The target was an Hpt domain-containing protein from Tateyamaria, possibly just one domain of it. The site was a largely helical surface mixing hydrophobic and charged side chains, and the binder was an antibody Fv.

Target sequence: MAIDHDALKKLLDIVGGDPEDLAEFIEDFIEIAPNLVAEMRDGSSAADWEKVRIAAHTLKSNAKDLGAPDLSELSKALEDQCKTGNTAESVVLIDQIAAQTTAATAGLSEIDPATL

Starting Fv: VH: EVQLQESGPSLVKPSQTLSLTCSVTGDSITDDTWSWIRKFPGNKLEYMGYIDYDGDTYYHPSLKSRISITRDTSKNQHYLQLSSVTTEDTATYYCANQGLDYWGEGTLVTVSA VL: DIVLTQSPATLSVTPGDSVSLSCRASQSVYFYLHWYQQKSHESPRLLIKYKASLESGIPSRFSGSGSGTDFTLSINSVETEDFGMYFCQQDLNKYPTFGGGTKLEIK

This is the structural model for those sequences.
């Protein structure tokens, strides 16, 4: 999974240019993203599509900011399914999101914010 | 420089629809998410909702049945409509960008018979 | 909704005092917590984003700290221009909510 370094450079600027602050942001994303996938699975299992939609919306935005555009696009697709009620394939899409979440967090953990 | 300006009637009668316009200069409204916030007497802030760059809207749950946020990209404006107002909707209404670092000057809307 | 509870509701101080304002979230917001100042007859002004990042043009006497559910805005040596309302705001799930505010006033 290729991490968009330009997105990370923009985020570094937003957090004040301090690489240690960006590292904290990355670490928080690495923690938050699997929790959002868990929320998606729990919501889907319970047919609580608003719960799934909120988790997908959050991951879409955070993944885009952190330079994981493929994860962001998958999350947008799940959000759209929840909005339209067309959720028949949501489990497959959540599995794809989980795989991309693993890849994105692995890629982000290899980023040295000081070298951006 | 991005600038935001709210406009609309300052007095609205109960049961009517409050309609406000936010005019944006210095940036295109398709490049950001645009929000409406209101401040009640007593200094309480309520985030009302937004319209994002895709045109998708998100509304505070307490307002969801009464609120509509729309935009006109050709005029670089976005709009707030709040239906069935009561005196409890008396507030100063602000528009802002996604980061809430650019705010309009605010417009006081009084709901009174 | 994620509820933000600010305390105290009012804080009366003399210029030169150092103060701390509290914001507690009903669930973890990680570092998606921001602080605003609103003076009389002005629009809110962003002071601190992402719990501790000082916005450009904000004096260094302002600082933020905390994590998870407990956050603090600190003002070292309050100046006369600092009196006004202070709000915390979260945007973890992009449904922002504001705290009830703390009024900082002259003793």
């Amino acid at each position: 999974m290729a991490i968009d370094h330009d997105a990370l450079k923009k985020l570094l600027d937003i957090v004040g240019g301090d690489p240690e602050d960006l590292a904290e942001f990355i670490e928080d994303f690495i923690e938050i993203a699997p929790n959002l996938v868990a929320e998606m699975r729990d919501g889907s299992s319970a047919a609580d599509w608003e719960k799934v939609r909120i988790a997908a919306h959050t991951l879409k935005s955070n993944a885009k900011d952190l330079g994981a555009p493929d994860l962001s696009e998958l999350s947008k697709a799940l959000e759209d399914q929840c909005k339209t009620g067309n959720t028949a394939e949501s489990v497959v899409l959540i599995d794809q999101i989980a795989a991309q979440t693993t890849a994105a967090t692995a890629g982000l953990s290899e980023i040295d914010p000081a070298t951006l | 420089e991005v600038q935001l300006q709210e406009s609309g009637p300052s007095l609205v009668k109960p049961s009517q629809t409050l309609s406000l316009t936010c005019s944006v200069t210095g940036d295109s409204i398709t490049d950001d998410t645009w929000s409406w916030i209101r401040k009640f007497p007593g200094n309480k802030l309520e985030y009302m909702g937004y319209i994002d760059y895709d045109g998708d809207t998100y509304y505070h749950p307490s307002l969801k049945s009464r609120i509509s946020i729309t935009r006109d990209t050709s005029k670089n404006q976005h709009y707030l409509q709040l239906s069935s107002v009561t005196t409890e909707d008396t507030a100063t209404y602000y528009c802002a960008n996604q980061g809430l670092d650019y705010w309009g000057e605010g417009t006081l809307v009084t709901v009174s018979a | 909704d994620i509820v933000l509870t600010q305390s105290p509701a009012t804080l009366s101080v003399t210029p030169g005092d150092s103060v701390s304002l509290s914001c507690r979230a009903s669930q973890s917001v990680y570092f998606y917590l921001h602080w605003y100042q609103q003076k009389s007859h002005e629009s809110p002004r962003l002071l601190i984003k992402y719990k501790a990042s000082l916005e450009s043009g904000i004096p260094s006497r302002f600082s933020g700290s905390g994590s998870g559910t407990d956050f603090t805005l600190s003002i070292n040596s309050v100046e006369t221009e600092d009196f006004g309302m202070y709000f915390c705001q979260q945007d973890l799930n992009k449904y922002p909510t504001f705290g009830g505010g703390t009024k900082l006033e002259i003793k």

All structures were computed, and each binding change reflected a structure prediction model's score for that variant's interface, with nothing measured. Numbering runs sequentially along each chain. Antibody residues are labeled heavy-chain or light-chain, and unlabeled residues are the target's.

## Design 1

Light-chain F31S replaced a CDR-L1 ring that lay against Phe25 and Asp28. The substitution was computed to be favorable and became the running best. The serine hydrogen-bonded to Asp28, suggesting that a small polar group suited this acidic neighbor better. Elsewhere, heavy-chain Lys64 gained a salt bridge to Glu50.

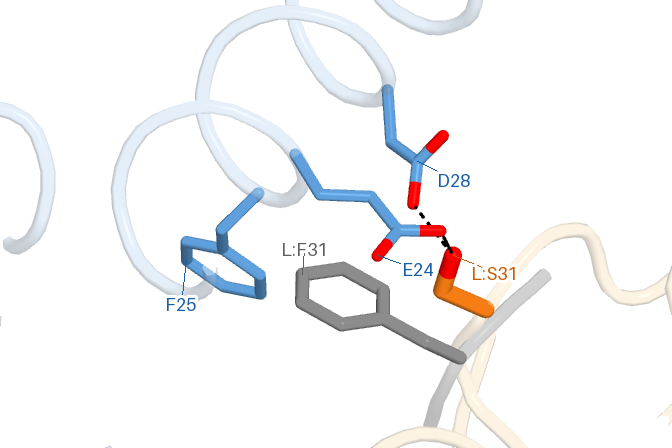
Light-chain F31S near Phe25 and Asp28, with the old side chain gray, the new one orange and target residues blue. Throughout, dashed lines are the polar contacts of just the one model drawn; some don't hold up in repeat predictions, and the text doesn't count them.

## Design 2

Heavy-chain D54E lengthened an aspartate that grazed Lys60 and Lys76, while light-chain K94E reversed a charge beside His57 and Ser61. The pair was superior by the score and was kept. Heavy-chain Glu54 formed a salt bridge with Lys76, and light-chain Glu94 formed one with Arg53 despite sitting near Glu79. Either charge pairing could have helped.

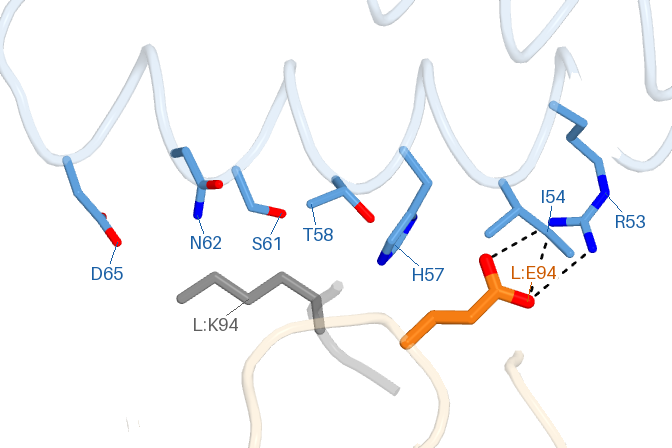
Light-chain K94E near Arg53, His57 and Ser61.

## Design 3

Heavy-chain Y50S and D56R came with light-chain S31A. The original residues had made, respectively, a hydrogen bond to His57, a salt bridge to Lys83, and contacts with Phe25 and Asp28. This was computed to be strongly unfavorable, and the model could not place the antibody reliably. An arginine facing Lys83 was one plausible cause, but the lost hydrogen bonds were others.

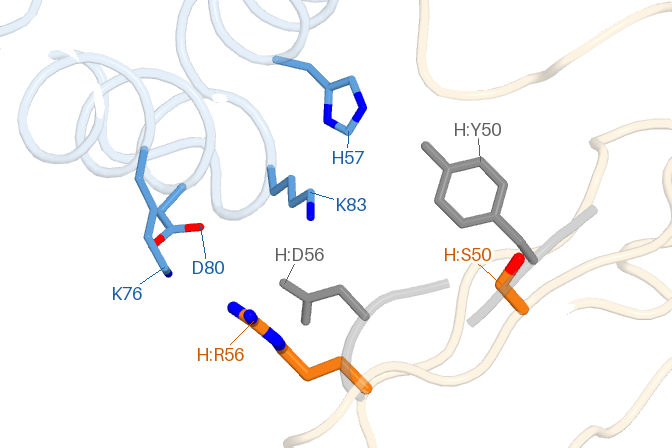
Heavy-chain D56R and Y50S near His57, Asp80 and Lys83.

## Design 4

Light-chain Y32L exchanged a tyrosine resting on Phe25. By the score, it was far inferior to the running best. No dependable binding mode emerged, suggesting that leucine's hydrophobicity could not stand in for the tyrosine's flat ring or its hydroxyl.

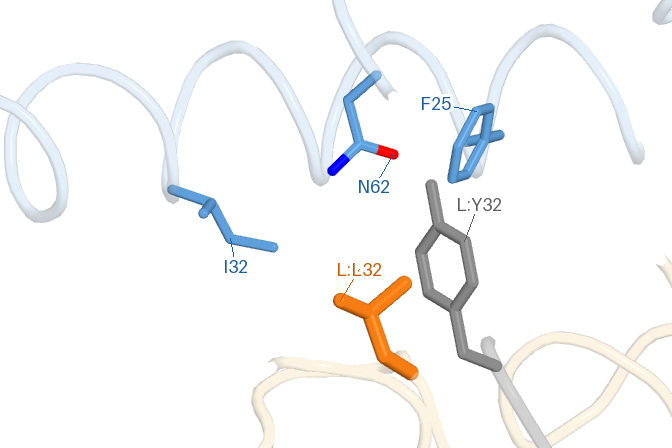
Light-chain Y32L near Phe25, Ile32 and Asn62.

## Design 5

Light-chain S53A removed a hydroxyl bonded to the Val15 backbone, and light-chain L92F enlarged a residue that only brushed Ile32 and Thr58. Together they were computed to be favorable and were carried forward. The alanine still touched Val15, while the phenylalanine now packed against Ile32 and Thr58. Fuller packing may have explained the gain, though neither substitution was tested alone.

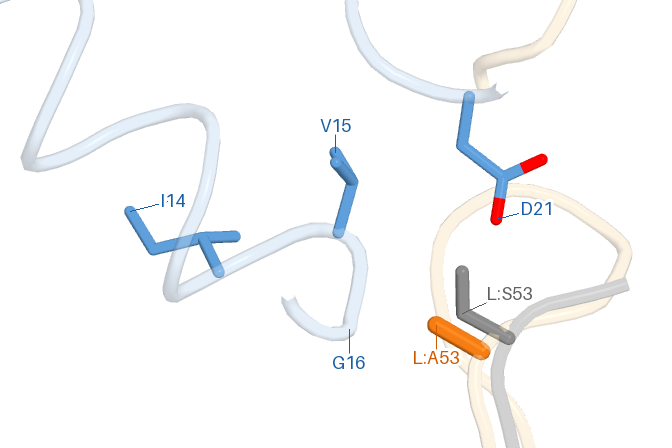
Light-chain S53A near Ile14, Val15 and Gly16.

## Design 6

Light-chain K51R changed a CDR-L2 lysine paired with Glu24. The score was essentially unchanged, so the running best stood. Arginine's broader charged group reached both Asp21 and Glu24, but the extra salt bridge brought no evident advantage.

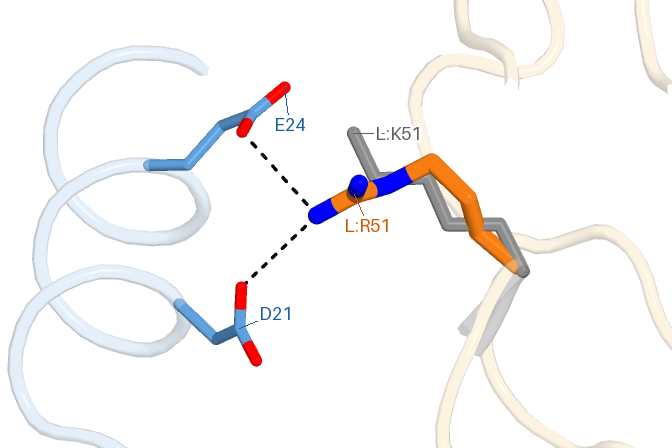
Light-chain K51R near Asp21 and Glu24.

## Design 7

Heavy-chain T33D and Y53H were combined with light-chain K51R and Y95I. Heavy-chain Thr33 had no stable contact, and heavy-chain Tyr53 was hydrogen-bonded to the target's Lys64. Light-chain Lys51 paired with Glu24, and light-chain Tyr95 bonded to Arg53.

The combination was superior by the score, and all four were retained. The arginine again bridged Asp21 and Glu24, while the other three new residues made no lasting contact. Heavy-chain Asp56 switched from Lys76 to Lys83. Since the arginine alone had been neutral, the contacts did not readily explain the gain.

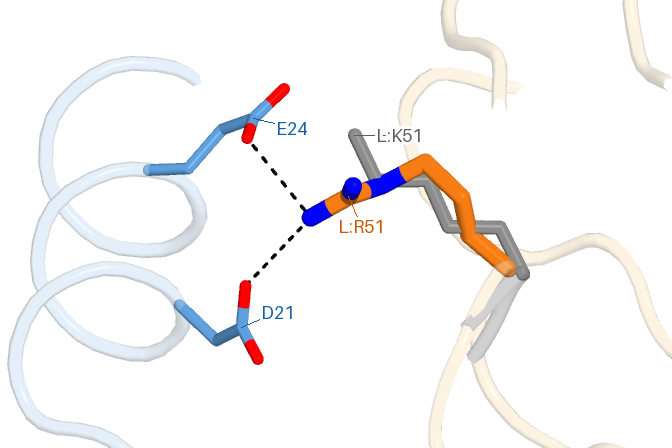
Light-chain K51R beside Asp21 and Glu24.

## Design 8

Light-chain Y30R replaced a ring lying on Asp28 and Ile32, and light-chain R51E reversed the charge facing Asp21 and Glu24. The result was computed to be highly unfavorable, with the antibody's position left uncertain. Repulsion from the two carboxylates was a likely contributor, as was the loss of aromatic packing.

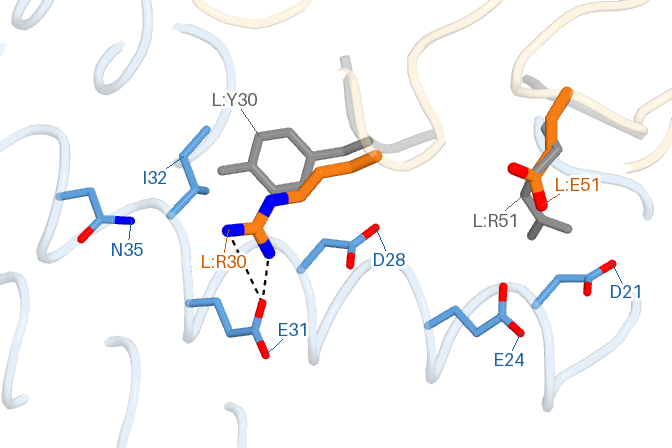
Light-chain Y30R and R51E near Asp21, Glu24, Asp28 and Ile32.

## Design 9

Heavy-chain Y58L changed a tyrosine that packed against His57 and Lys83 and hydrogen-bonded to Glu79 and Lys83. Light-chain Y30A, R51G and A53S altered the residues touching Asp28 and Ile32, Asp21 and Glu24, and Val15, respectively. This design was greatly inferior by the score and gave no trustworthy complex. Losing two rings and the arginine's salt bridges probably stripped away too much at once.

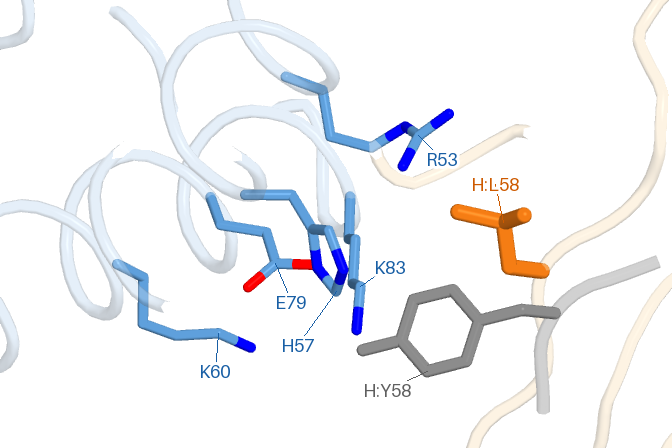
Heavy-chain Y58L near His57, Glu79 and Lys83.

## Design 10

Light-chain F92Y added a hydroxyl to the ring on Ile32 and Thr58, while heavy-chain H53D and light-chain I95L changed residues with no persistent contact. The set was computed to be unfavorable. The tyrosine kept the same partners, the aspartate skimmed the target's Lys64, and the leucine stayed uninvolved, leaving no obvious cause for the decline.

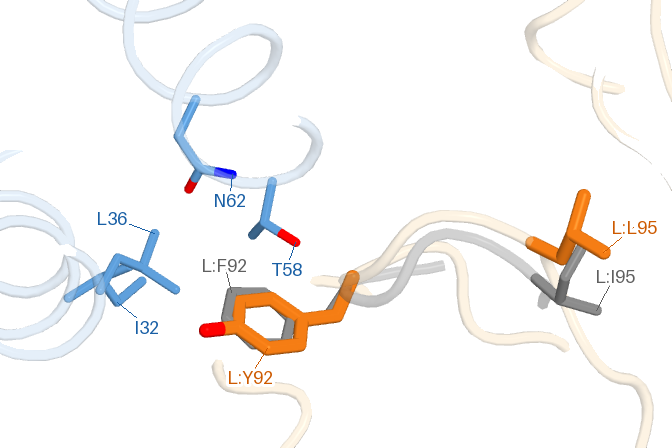
Light-chain F92Y and I95L with Ile32, Thr58 and Asn62.

## Design 11

Heavy-chain G99S added a side chain at a CDR-H3 position with no steady hold on the target. The computed effect was about neutral, and the substitution was not kept. The serine found no partner either, which probably explained the indifference.

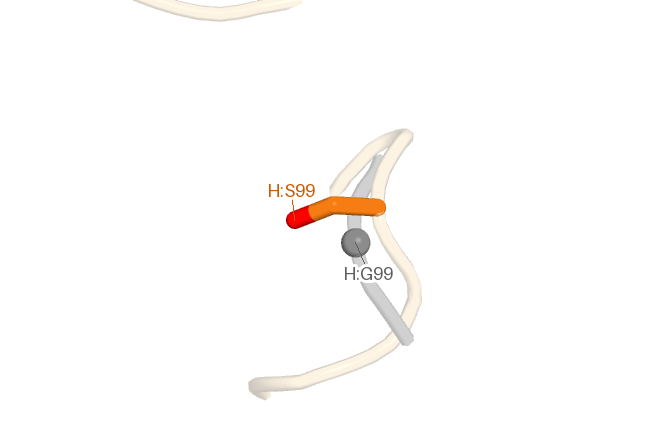
Heavy-chain G99S, with no target residue close enough to draw.

## Design 12

Light-chain R51Y replaced the arginine bridging Asp21 and Glu24. It was inferior to the running best by the score. The tyrosine lay against Glu24 and hydrogen-bonded to it, but made no salt bridge. Since lysine and arginine had performed alike, positive charge seemed to be what this acidic patch favored.

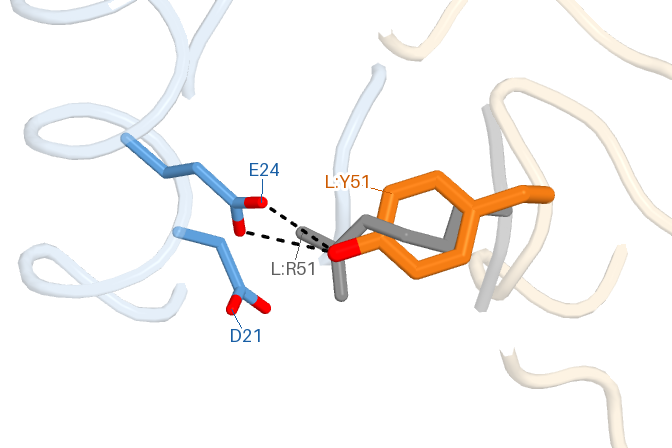
Light-chain R51Y near Asp21 and Glu24.

## Design 13

Heavy-chain Y58Q removed the ring engaging His57, Glu79 and Lys83. Light-chain Y30K removed the one on Asp28 and Ile32, and light-chain E94I took away the acid paired with Arg53. The trio was computed to be very unfavorable.

The glutamine hydrogen-bonded to Arg53, the lysine touched Asp28 and paired with Glu31, and the isoleucine leaned on Ile54 and His57. These new contacts apparently could not make up for two rings and the Arg53 salt bridge.

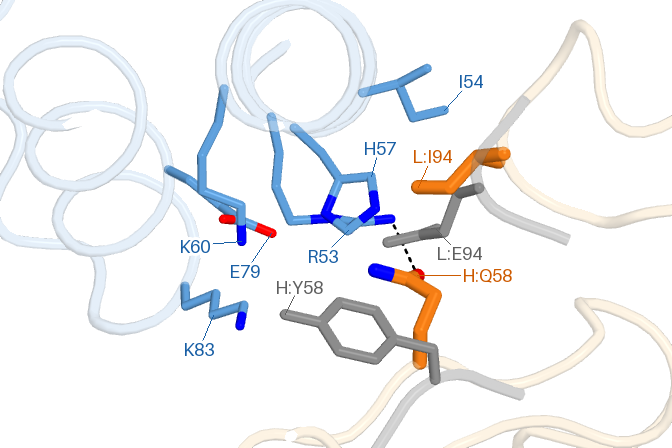
Heavy-chain Y58Q and light-chain E94I near Arg53, His57, Glu79 and Lys83.

## Design 14

Three light-chain rings were altered: Y30D at Asp28 and Ile32, Y32F at Phe25 and Asn62, and F92L at Ile32 and Thr58. By the score this was far inferior, and no clear docking arrangement remained. An acid beside Asp28, a missing hydroxyl for Asn62 and thinner packing on Ile32 could each have contributed.

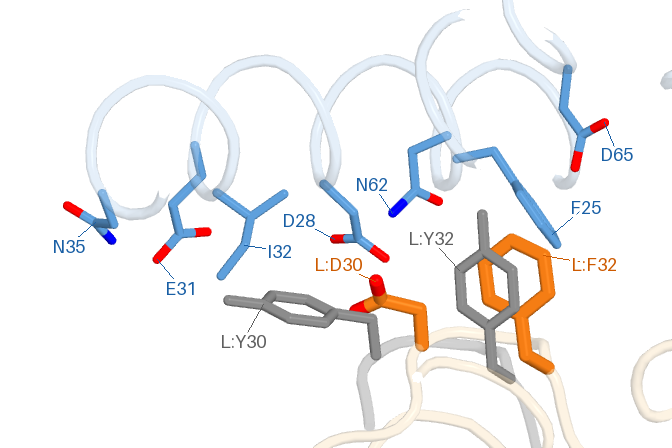
Light-chain Y30D and Y32F near Phe25, Asp28, Ile32 and Asn62.

## Design 15

Heavy-chain D56Q neutralized the partner of Lys83. Light-chain Y30R replaced the ring on Asp28 and Ile32, and light-chain S31N enlarged a serine that by now touched only Phe25. The substitutions were computed to be sharply unfavorable, leaving the complex poorly defined. Every design lacking light-chain Tyr30 had fared badly, which hinted at its importance, although other changes always came along.

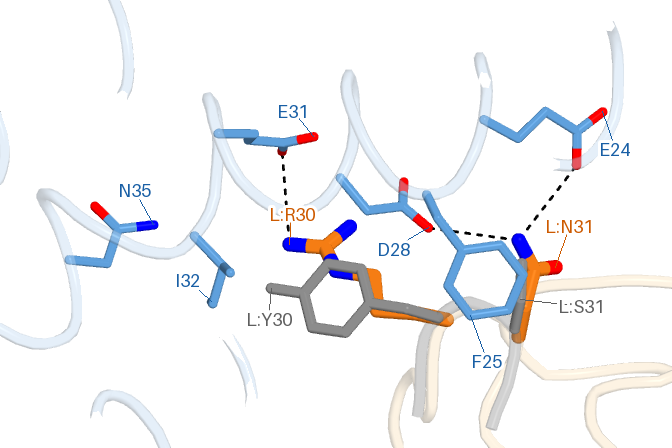
Light-chain Y30R and S31N near Phe25, Asp28, Glu31 and Ile32.

## Design 16

Heavy-chain D101A and light-chain V29A and D91S shrank three residues, none in steady contact with the target. The design was superior by the score and became the running best. The replacements made no steady contacts either, so any explanation was indirect. Removing two negative charges may have suited this acid-rich target, or the loops may have settled differently.

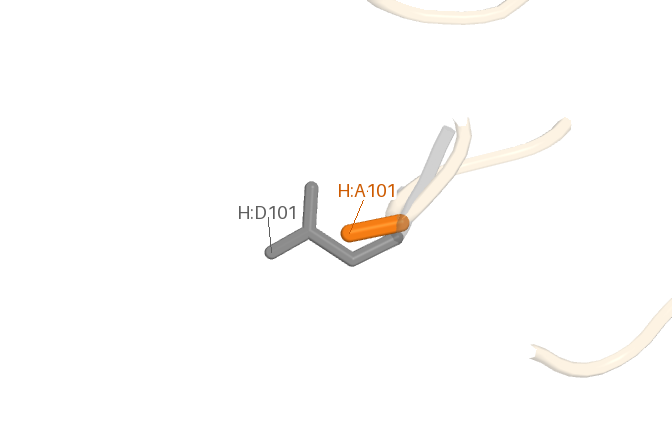
Heavy-chain D101A, with no target residue near enough to show.

## Design 17

Light-chain F92Y, this time alone, modified the ring against Ile32 and Thr58. It was about level by the score and was not adopted. The tyrosine kept both contacts, so its hydroxyl seemed tolerated but unhelpful. That pointed to the other two substitutions as likelier causes of the decline in design 10.

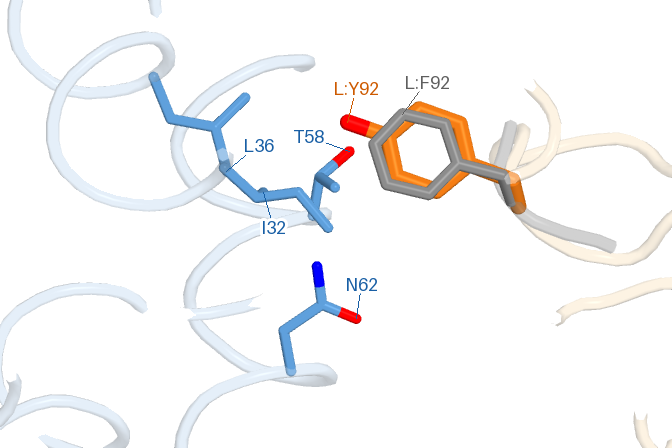
Light-chain F92Y near Ile32, Thr58 and Asn62.

## What the predictions favored

Design 16 was the best overall, far superior to the starting Fv by the score and with a confidently modelled interface.

Final Fv: VH: EVQLQESGPSLVKPSQTLSLTCSVTGDSITDDDWSWIRKFPGNKLEYMGYIDHEGDTYYHPSLKSRISITRDTSKNQHYLQLSSVTTEDTATYYCANQGLAYWGEGTLVTVSA VL: DIVLTQSPATLSVTPGDSVSLSCRASQSAYSYLHWYQQKSHESPRLLIKYRAALESGIPSRFSGSGSGTDFTLSINSVETEDFGMYFCQQSFNEIPTFGGGTKLEIK

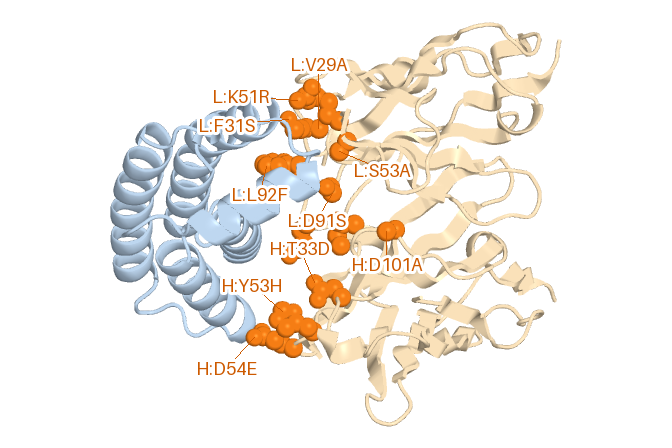
The final complex, with the target pale blue, the antibody pale orange and the substituted side chains as orange spheres.

The predictions favored aromatic residues over the target's hydrophobic surface: light-chain Tyr32 on Phe25, light-chain Tyr30 on Ile32, and light-chain Phe92 or Tyr92 on Ile32 and Thr58. Among them, light-chain position 31 did better with a small serine than a ring. Light-chain Tyr50, never varied, covered Ile14, Val15 and Phe25, while heavy-chain Tyr50 and Tyr58 engaged His57, the latter also bonding to Glu79 and Lys83.

Around those rings, the predictions favored complementary charge. Light-chain position 51 wanted lysine or arginine for the Asp21 and Glu24 patch. Acids at light-chain 94, heavy-chain 54 and heavy-chain 56 met Arg53, Lys76 and Lys83, respectively, although their individual contributions were never separated.

The clearest things to avoid, by these predictions, were leucine at light-chain 32 and an uncharged ring at light-chain 51, each unfavorable alone. Replacing light-chain Tyr30 or heavy-chain Tyr58, or reversing a charge at light-chain 51 or heavy-chain 56, also looked risky, though that evidence came only from combined substitutions.